The starting design is a 77-residue minibinder that lays two helices against a largely helical site on its target, a vesicle transport v-SNARE N-terminal domain-containing protein from Mesangiospermae.

Target: MSEVFEGYERQYCELSTNLSRKCSSASLLPDGDQKKEKYSEIQSGLDDADALIRKMDLEARSLQPNVKAMLLAKLREYKSDLNKLKREFKRISSSDAHEELLESGKADPNVVHSHFCFDFA

Starting design: PTLAALYLMIQREAIMYVEENNLVNEEVENLVFRKFNKMRKIVFAADDDPEARRRIERVGEDLMRELREIAAKKRAQ

The two are predicted to dock like this:
């Protein structure tokens, strides 16, 4: 089995567990600069976790077919977990950042501004 | 070792066993995947469960026992 893949996987699992704990503890902090710093750390960690998943995917695709399918299936679950953590983080950080960001702002209710947040299809 | 390290060590053992015994098929992949997911949920819960290490070890033991049973059936044919 690939030692390179295993190295990335170890880093990802440790990071993902740490991020889950950071999300929980950050939600308990009072509003202020400490909370904002913690959110910044979490976002940076989520970006790093995404990069690790991409590195694992590239490595797995270079492996022999007999184990490749199992590793890719495992990566699918890691990606699903990370997406759940991202949604949880967005929920927590959005509830704190109300008024200016929520923007009912432009709101002629009959106008849909789909140019806004279409990160993914 | 950390829960993540334990989980990864068990996974490596199972994958190596499947490779060495040429056991790859849909049944084995489904078995292995179910056990891996079970352990993964324990590791990523990060809830300080004092039984987490033992639970992960139990899943690993069950997995290896089931793989050995499959390998034995294959050799008997």
């Amino acid at each position: 089995m690939s030692e390179v893949f295993e190295g990335y996987e170890r880093q990802y699992c440790e990071l993902s567990t740490n991020l889950s704990r950071k999300c929980s503890s950050a939600s308990l902090l009072p509003d202020g600069d400490q909370k904002k710093e913690k959110y910044s750390e979490i976002q940076s960690g989520l970006d790093d976790a995404d990069a690790l998943i991409r590195k694992m995917d590239l490595e797995a695709r270079s492996l022999q077919p007999n184990v490749k399918a199992m590793l890719l299936a495992k990566l699918r679950e890691y990606k699903s977990d990370l997406n759940k953590l991202k949604r949880e983080f967005k929920r927590i950080s959005s509830s704190d950042a109300h008024e200016e960001l929520l923007e009912s702002g432009k709101a002629d209710p009959n106008v849909v501004h789909s140019h806004f947040c279409f990160d993914f299809a | 070792p950390t829960l993540a390290a334990l989980y990864l060590m068990i996974q490596r053992e199972a994958i190596m066993y499947v490779e060495e015994n040429n056991l790859v098929n849909e049944e084995v992949e489904n078995l292995v995947f179910r056990k891996f997911n079970k352990m993964r949920k324990i590791v990523f819960a990060a809830d300080d469960d004092p039984e987490a290490r033992r639970r992960i070890e139990r899943v690993g033991e069950d997995l290896m026992r089931e793989l050995r049973e499959i390998a034995a059936k294959k050799r008997a044919q």

On the binder's first helix, Leu8 rests against target Glu9 and Arg10, Arg12 pairs with target Glu6, and Ile15 covers target Val67 and Met70. On the second, Arg40 forms salt bridges with target Glu77 and Asp81, and Phe44 meets target Cys13.

All structures and outcomes here come from computed predictions, not from measurements. Each mutant alters the binder, and is built on and compared with the best design so far.

## Mutant 1: p.Phe33Met

Binder Phe33, on the second helix, lies against target Ala73 and Glu77. It is changed to methionine, and the predicted outcome for binding is an improvement. Met33 touches target Ala73 and Lys74, and binder Asn37 now reaches Glu77, although binder Asp48 loses its salt bridge to target Arg21. A flexible nonpolar chain may fit here better than a rigid ring. The mutation is kept.

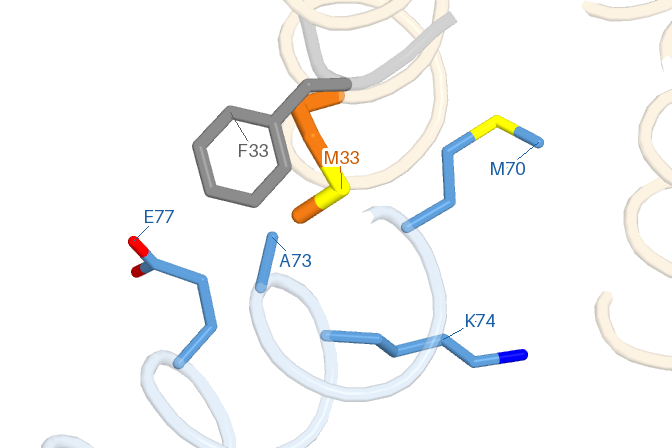
The p.Phe33Met site, with the old side chain gray, the new one orange, and target Met70, Ala73, Lys74 and Glu77 blue. These views use one predicted model apiece and draw its polar contacts as dashes; the text goes by what most predictions agree on, which may be fewer bonds.

## Mutant 2: p.Asn37Tyr/p.Lys41Ile

Further along that helix, Asn37 contacts target Glu77 and Lys41 contacts target Ala121. The binder with p.Asn37Tyr/p.Lys41Ile is predicted to underperform the best design so far by a wide margin. No reliable pose emerges. Crowding by tyrosine or loss of the lysine's charge could be responsible, but the two cannot be separated. Both mutations are dropped.

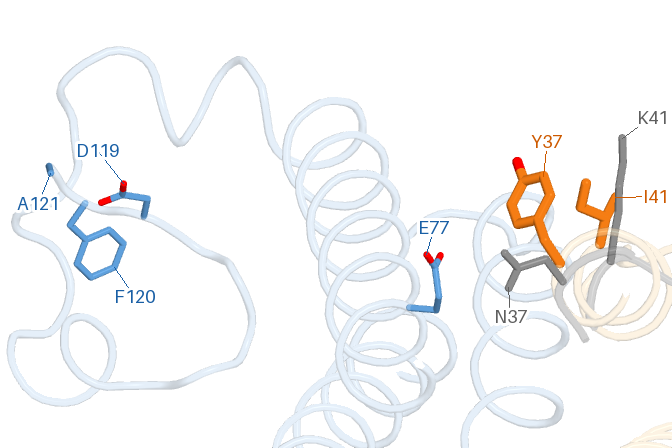
The p.Asn37Tyr/p.Lys41Ile sites with target Glu77, Asp119, Phe120 and Ala121.

## Mutant 3: p.Phe36Glu

Binder Phe36, also on the second helix, leans on target Lys74. At a quick pass, p.Phe36Glu seems to hurt predicted binding. Glu36 only grazes the lysine, and binder Met33 shifts from target Ala73 and Lys74 to Glu77. An acid beside a lysine sounds attractive, but packing against the lysine's hydrocarbon stem probably matters more. Phe36 stays.

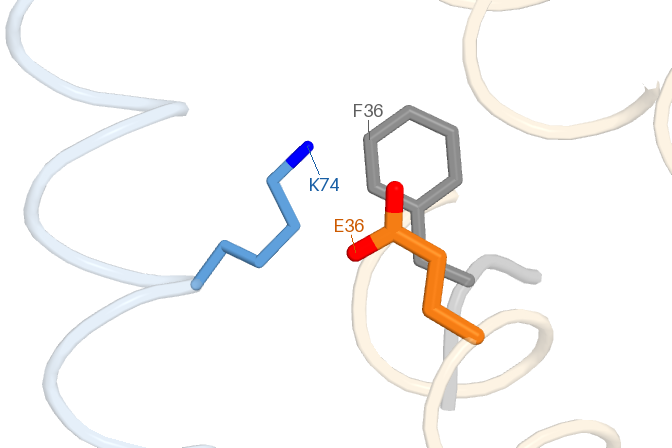
The p.Phe36Glu site beside target Lys74.

## Mutant 4: p.Arg12His

On the first helix, Arg12 forms a salt bridge with target Glu6. As a variant of the best design so far, p.Arg12His is predicted to be a weaker binder. His12 hydrogen-bonds to Glu6 and touches target Met1, while binder Phe44 loses target Cys13. A shorter, mostly neutral side chain likely makes a poor substitute in a charge pair. Arg12 stays.

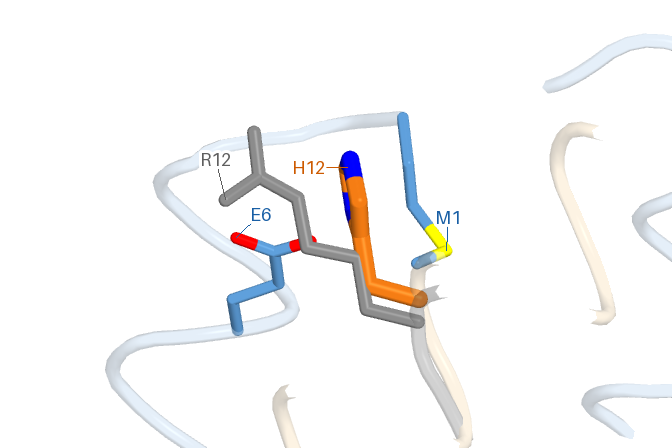
The p.Arg12His site with target Met1 and Glu6.

## Mutant 5: p.Phe44Arg

Late in the second helix, Phe44 covers target Cys13, Ser16 and Thr17. As far as predicted binding goes, p.Phe44Arg is strongly detrimental. The binder can no longer be placed with confidence. These small, uncharged target residues plausibly form a shelf that suits a ring and offers little to a charge. Phe44 is retained.

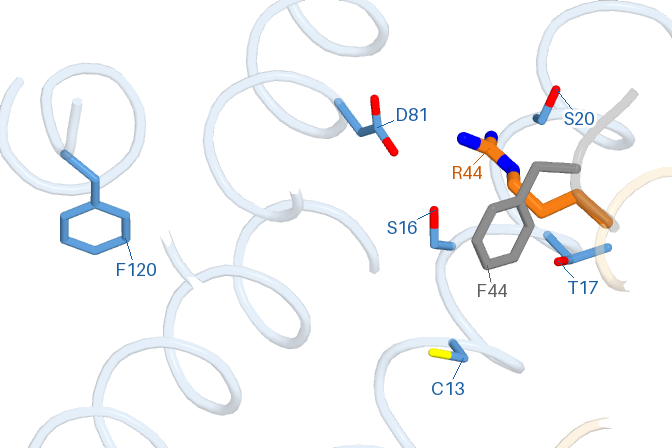
The p.Phe44Arg site with target Cys13, Ser16, Thr17 and Ser20.

## Mutant 6: p.Ala4Val

Ala4, early in the first helix, has no steady contact with the target. In the model, p.Ala4Val favors binding. Val4 reaches target Cys13 and Glu14, while binder Leu8 gives up its contact with Cys13. The larger, branched side chain probably fills space that alanine leaves open. Val4 is carried forward.

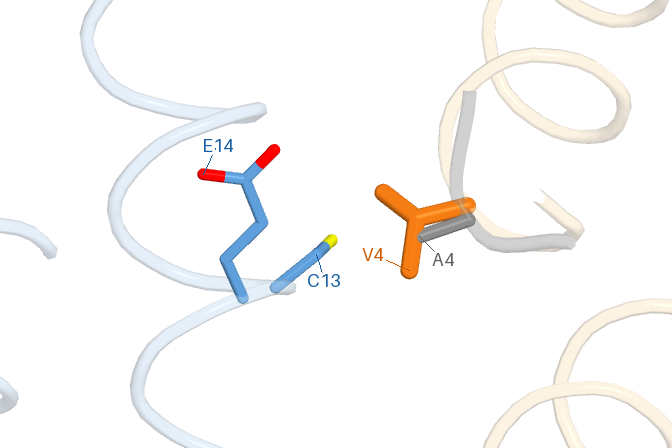
The p.Ala4Val site with target Cys13 and Glu14.

## Mutant 7: p.Phe36Glu with Val4 present

Binder Phe36 still rests on target Lys74. It is again changed to glutamate, and the computed outcome for binding is a decline. Glu36 hardly reaches the lysine, binder Met33 loses it, and binder Ile15 loses target Met70. New contacts elsewhere apparently fail to repay the lost nonpolar packing. The mutation is set aside.

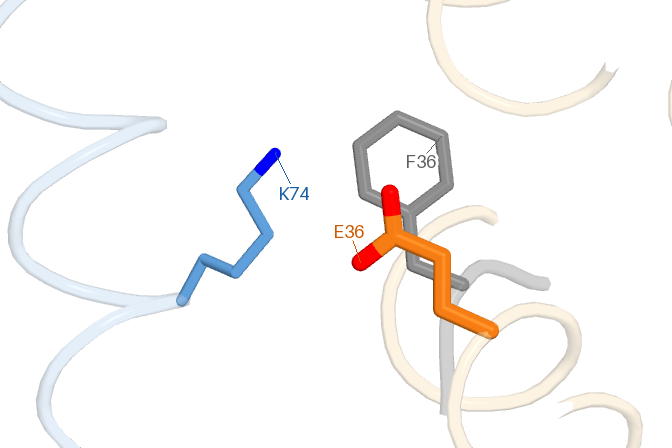
The p.Phe36Glu site and target Lys74.

## Mutant 8: p.Glu19Leu

Near the end of the first helix, Glu19 sits against target Val67. The binder with p.Glu19Leu is expected to outbind the best design so far. Leu19 touches target Asn66 and Val67, and binder Met16 and Val24 gain target Met1 and Met70, respectively, though binder Arg40 loses its bridge to target Glu77. Leucine likely suits this largely nonpolar patch better than an acid does. It is kept.

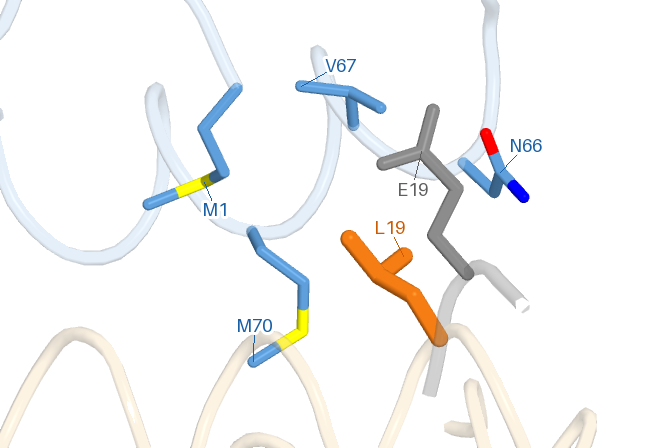
The p.Glu19Leu site with target Met1, Asn66, Val67 and Met70.

## Mutant 9: p.Glu13Lys

Binder Glu13 is on the first helix but makes no lasting target contact. On a quick look, p.Glu13Lys seems neutral for predicted binding. Lys13 makes none either, which probably explains why reversing the charge matters so little. Glu13 remains.

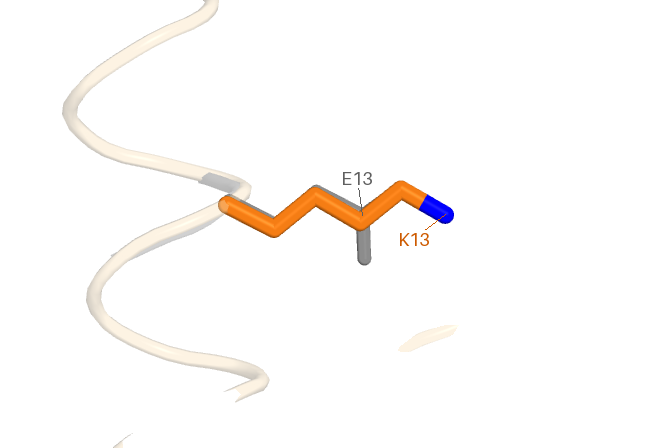
The p.Glu13Lys site, with no target residue near enough to draw.

## Mutant 10: p.Arg40Asp

On the second helix, Arg40 lies against target Tyr78 and pairs with target Asp81. For modelled binding, p.Arg40Asp is severely detrimental. There is no dependable pose to inspect, but aspartate would remove both reach and positive charge, and would likely repel target Glu77 and Asp81. Arg40 stays.

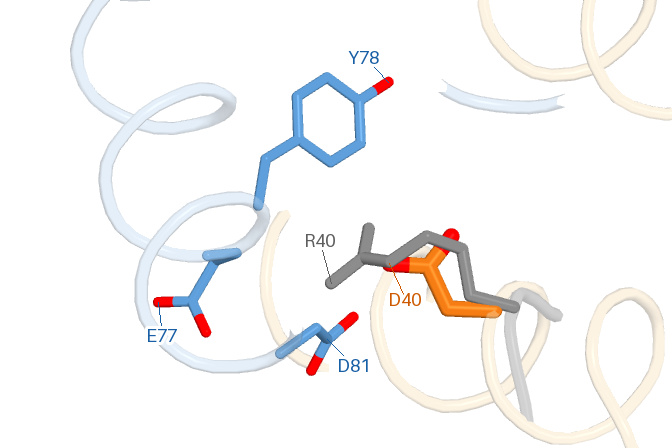
The p.Arg40Asp mutant laid onto the earlier design's pose, with target Glu77, Tyr78 and Asp81.

## Mutant 11: p.Met33His

Binder Met33 now spans target Ala73, Lys74 and Glu77. The p.Met33His variant is predicted to be a much weaker binder. His33 still touches Ala73 and Lys74 and hydrogen-bonds to the backbone of target Met70. However, binder Val24 loses Met70, and binder Glu29 loses target Ala73 and Arg76. With both phenylalanine and histidine behind methionine, this position seems to prefer a pliable nonpolar chain. Met33 stays.

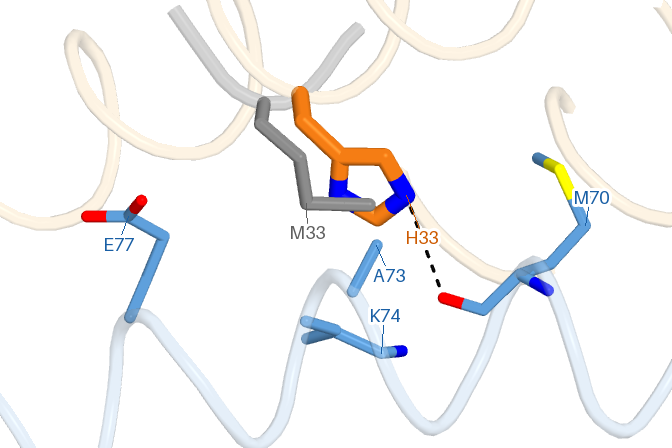
The p.Met33His site with target Met70, Ala73, Lys74 and Glu77.

## Mutant 12: p.Leu8Lys/p.Glu29Asn

Leu8, on the first helix, contacts target Glu9 and Arg10. Glu29, on the second, touches target Ala73 and pairs with target Arg76. Within the binding region, p.Leu8Lys/p.Glu29Asn heavily disfavors predicted binding. The pose becomes uncertain. Lysine may be repelled by Arg10, and asparagine cannot keep the salt bridge, but neither mutation is tested alone. Neither is kept.

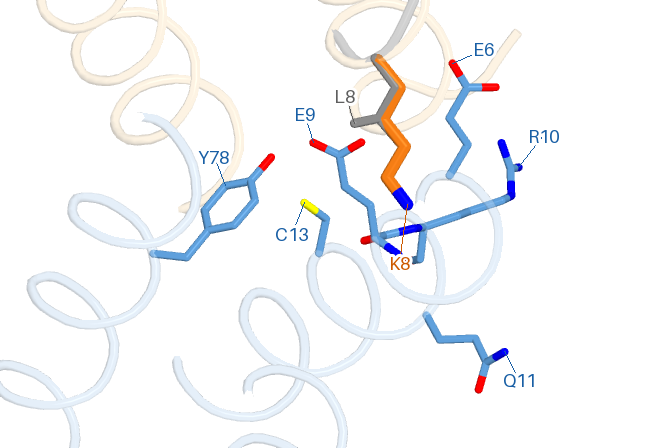
The p.Leu8Lys site, laid onto the earlier design's pose, with target Glu6, Glu9, Arg10 and Cys13.

## Mutant 13: p.Val24Glu

Val24, in the loop between the binder's helices, touches target Asn66 and Met70. It is changed to glutamate, and predicted binding declines. Glu24 hydrogen-bonds to Asn66 but leaves Met70, and several polar contacts rearrange elsewhere. Losing nonpolar cover on the methionine probably costs more than the new bond returns. Val24 is retained.

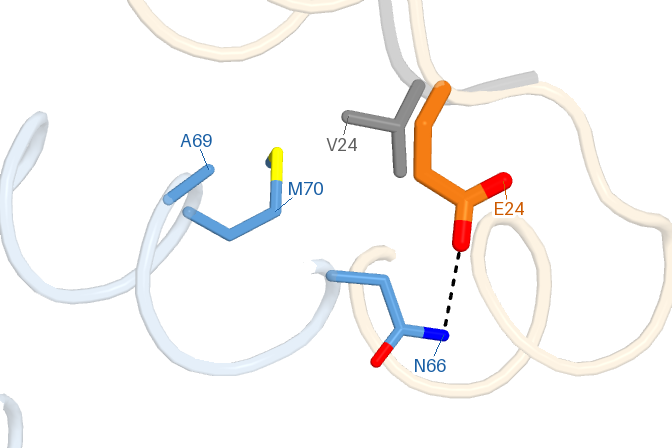
The p.Val24Glu site with target Asn66, Ala69 and Met70.

## Mutant 14: p.Thr2Gln

Binder Thr2 precedes the first helix. It hydrogen-bonds to target Glu14 in the starting design but by now has no stable partner. The binder with p.Thr2Gln roughly matches the best design so far in predicted binding. Gln2 finds no partner either, suggesting that this position contributes little. Thr2 remains.

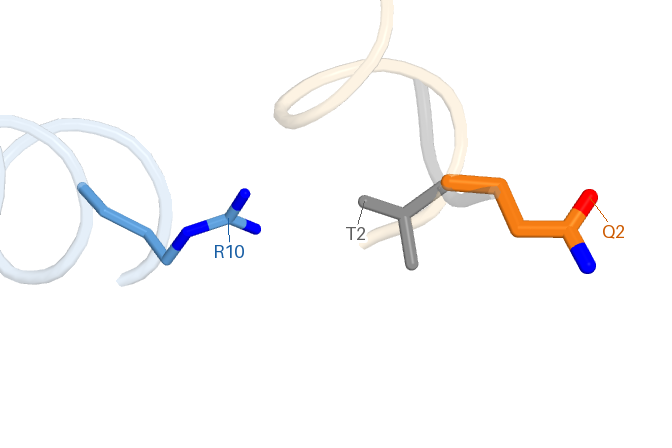
The p.Thr2Gln site with target Arg10.

## Mutant 15: p.Glu29Ile/p.Asn37Arg

On the second helix, Glu29 contacts target Ala73 and Arg76, while Asn37 hydrogen-bonds to target Glu77. At a quick pass, p.Glu29Ile/p.Asn37Arg seems to help predicted binding. Ile29 trades the old contacts for packing against target Met70. Arg37 forms a salt bridge with Glu77, and binder Arg40 regains its own. Extra nonpolar cover and better charge matching may both contribute, though neither mutation can be credited alone. Both are carried forward.

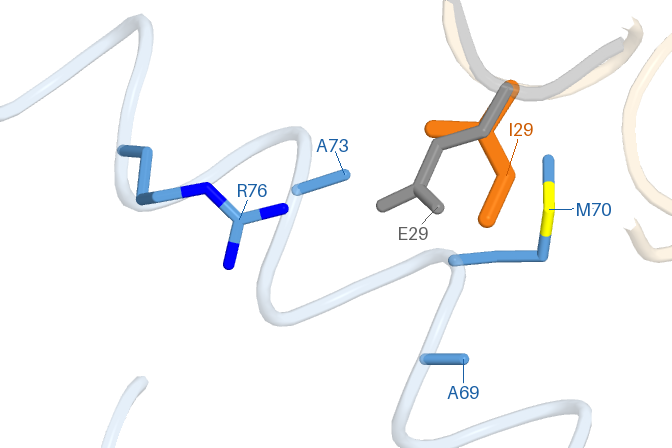
The p.Glu29Ile site with target Ala69, Met70, Ala73 and Arg76.

## Mutant 16: p.Phe36Ile

Binder Phe36 continues to lean on target Lys74. As a variant of the best design so far, p.Phe36Ile is predicted to bind about equally well. Ile36 preserves the contact with the lysine. Set beside the glutamate results, this suggests that nonpolar bulk matters here and an aromatic ring is optional. Phe36 stays.

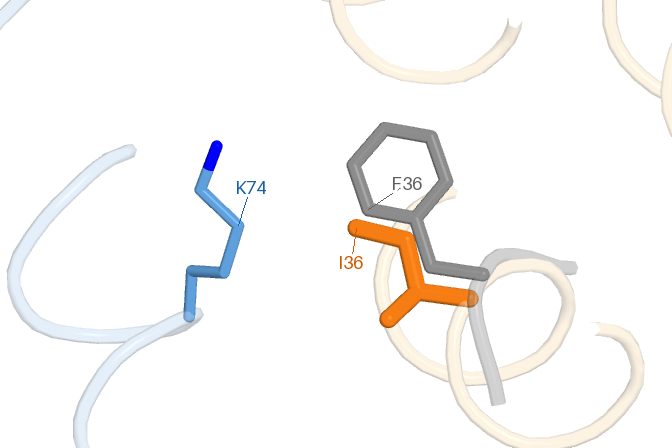
The p.Phe36Ile site beside target Lys74.

## What the target wants

The best design overall is mutant 15, which differs from the start by p.Ala4Val/p.Glu19Leu/p.Glu29Ile/p.Phe33Met/p.Asn37Arg. It ranks far above the starting design in predicted binding, and its interface is modelled with confidence.

Final design: PTLVALYLMIQREAIMYVLENNLVNEEVINLVMRKFRKMRKIVFAADDDPEARRRIERVGEDLMRELREIAAKKRAQ

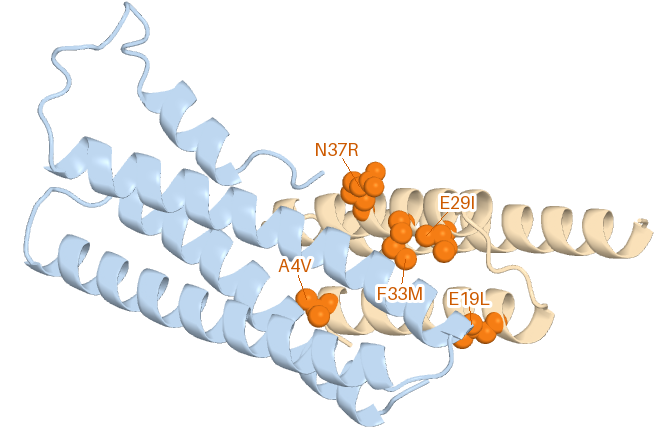
The whole final complex, with the target pale blue, the binder pale orange, and side chains that differ from the start as orange spheres.

The predictions favor nonpolar cover over target Val67 and Met70, supplied by binder Ile15, Val18, Leu19, Val24 and Ile29. Around target Ala73 and Lys74, they favor flexible methionine at binder position 33 and a substantial hydrophobic residue, phenylalanine or isoleucine, at 36. At the other end of the site, they favor binder Val4 against target Cys13 and Glu14, and binder Phe44 over target Ser16, Thr17 and Ser20. Binder Leu8 stays against target Glu9 and Arg10, although its role is not isolated.

The favored charges are positive and face the target's acids: binder Arg12 at Glu6, and binder Arg40 at Glu77 and Asp81. Binder Arg37 also pairs with Glu77, but its benefit is seen only together with Ile29.

The predictions disfavor acids at binder positions 19, 24, 36 and 40, histidine at 12 or 33, and arginine at 44, while the mutations at 2 and 13 make little difference. On this target, a new hydrogen bond appears to be a poor trade when it costs nonpolar packing or a well-placed arginine.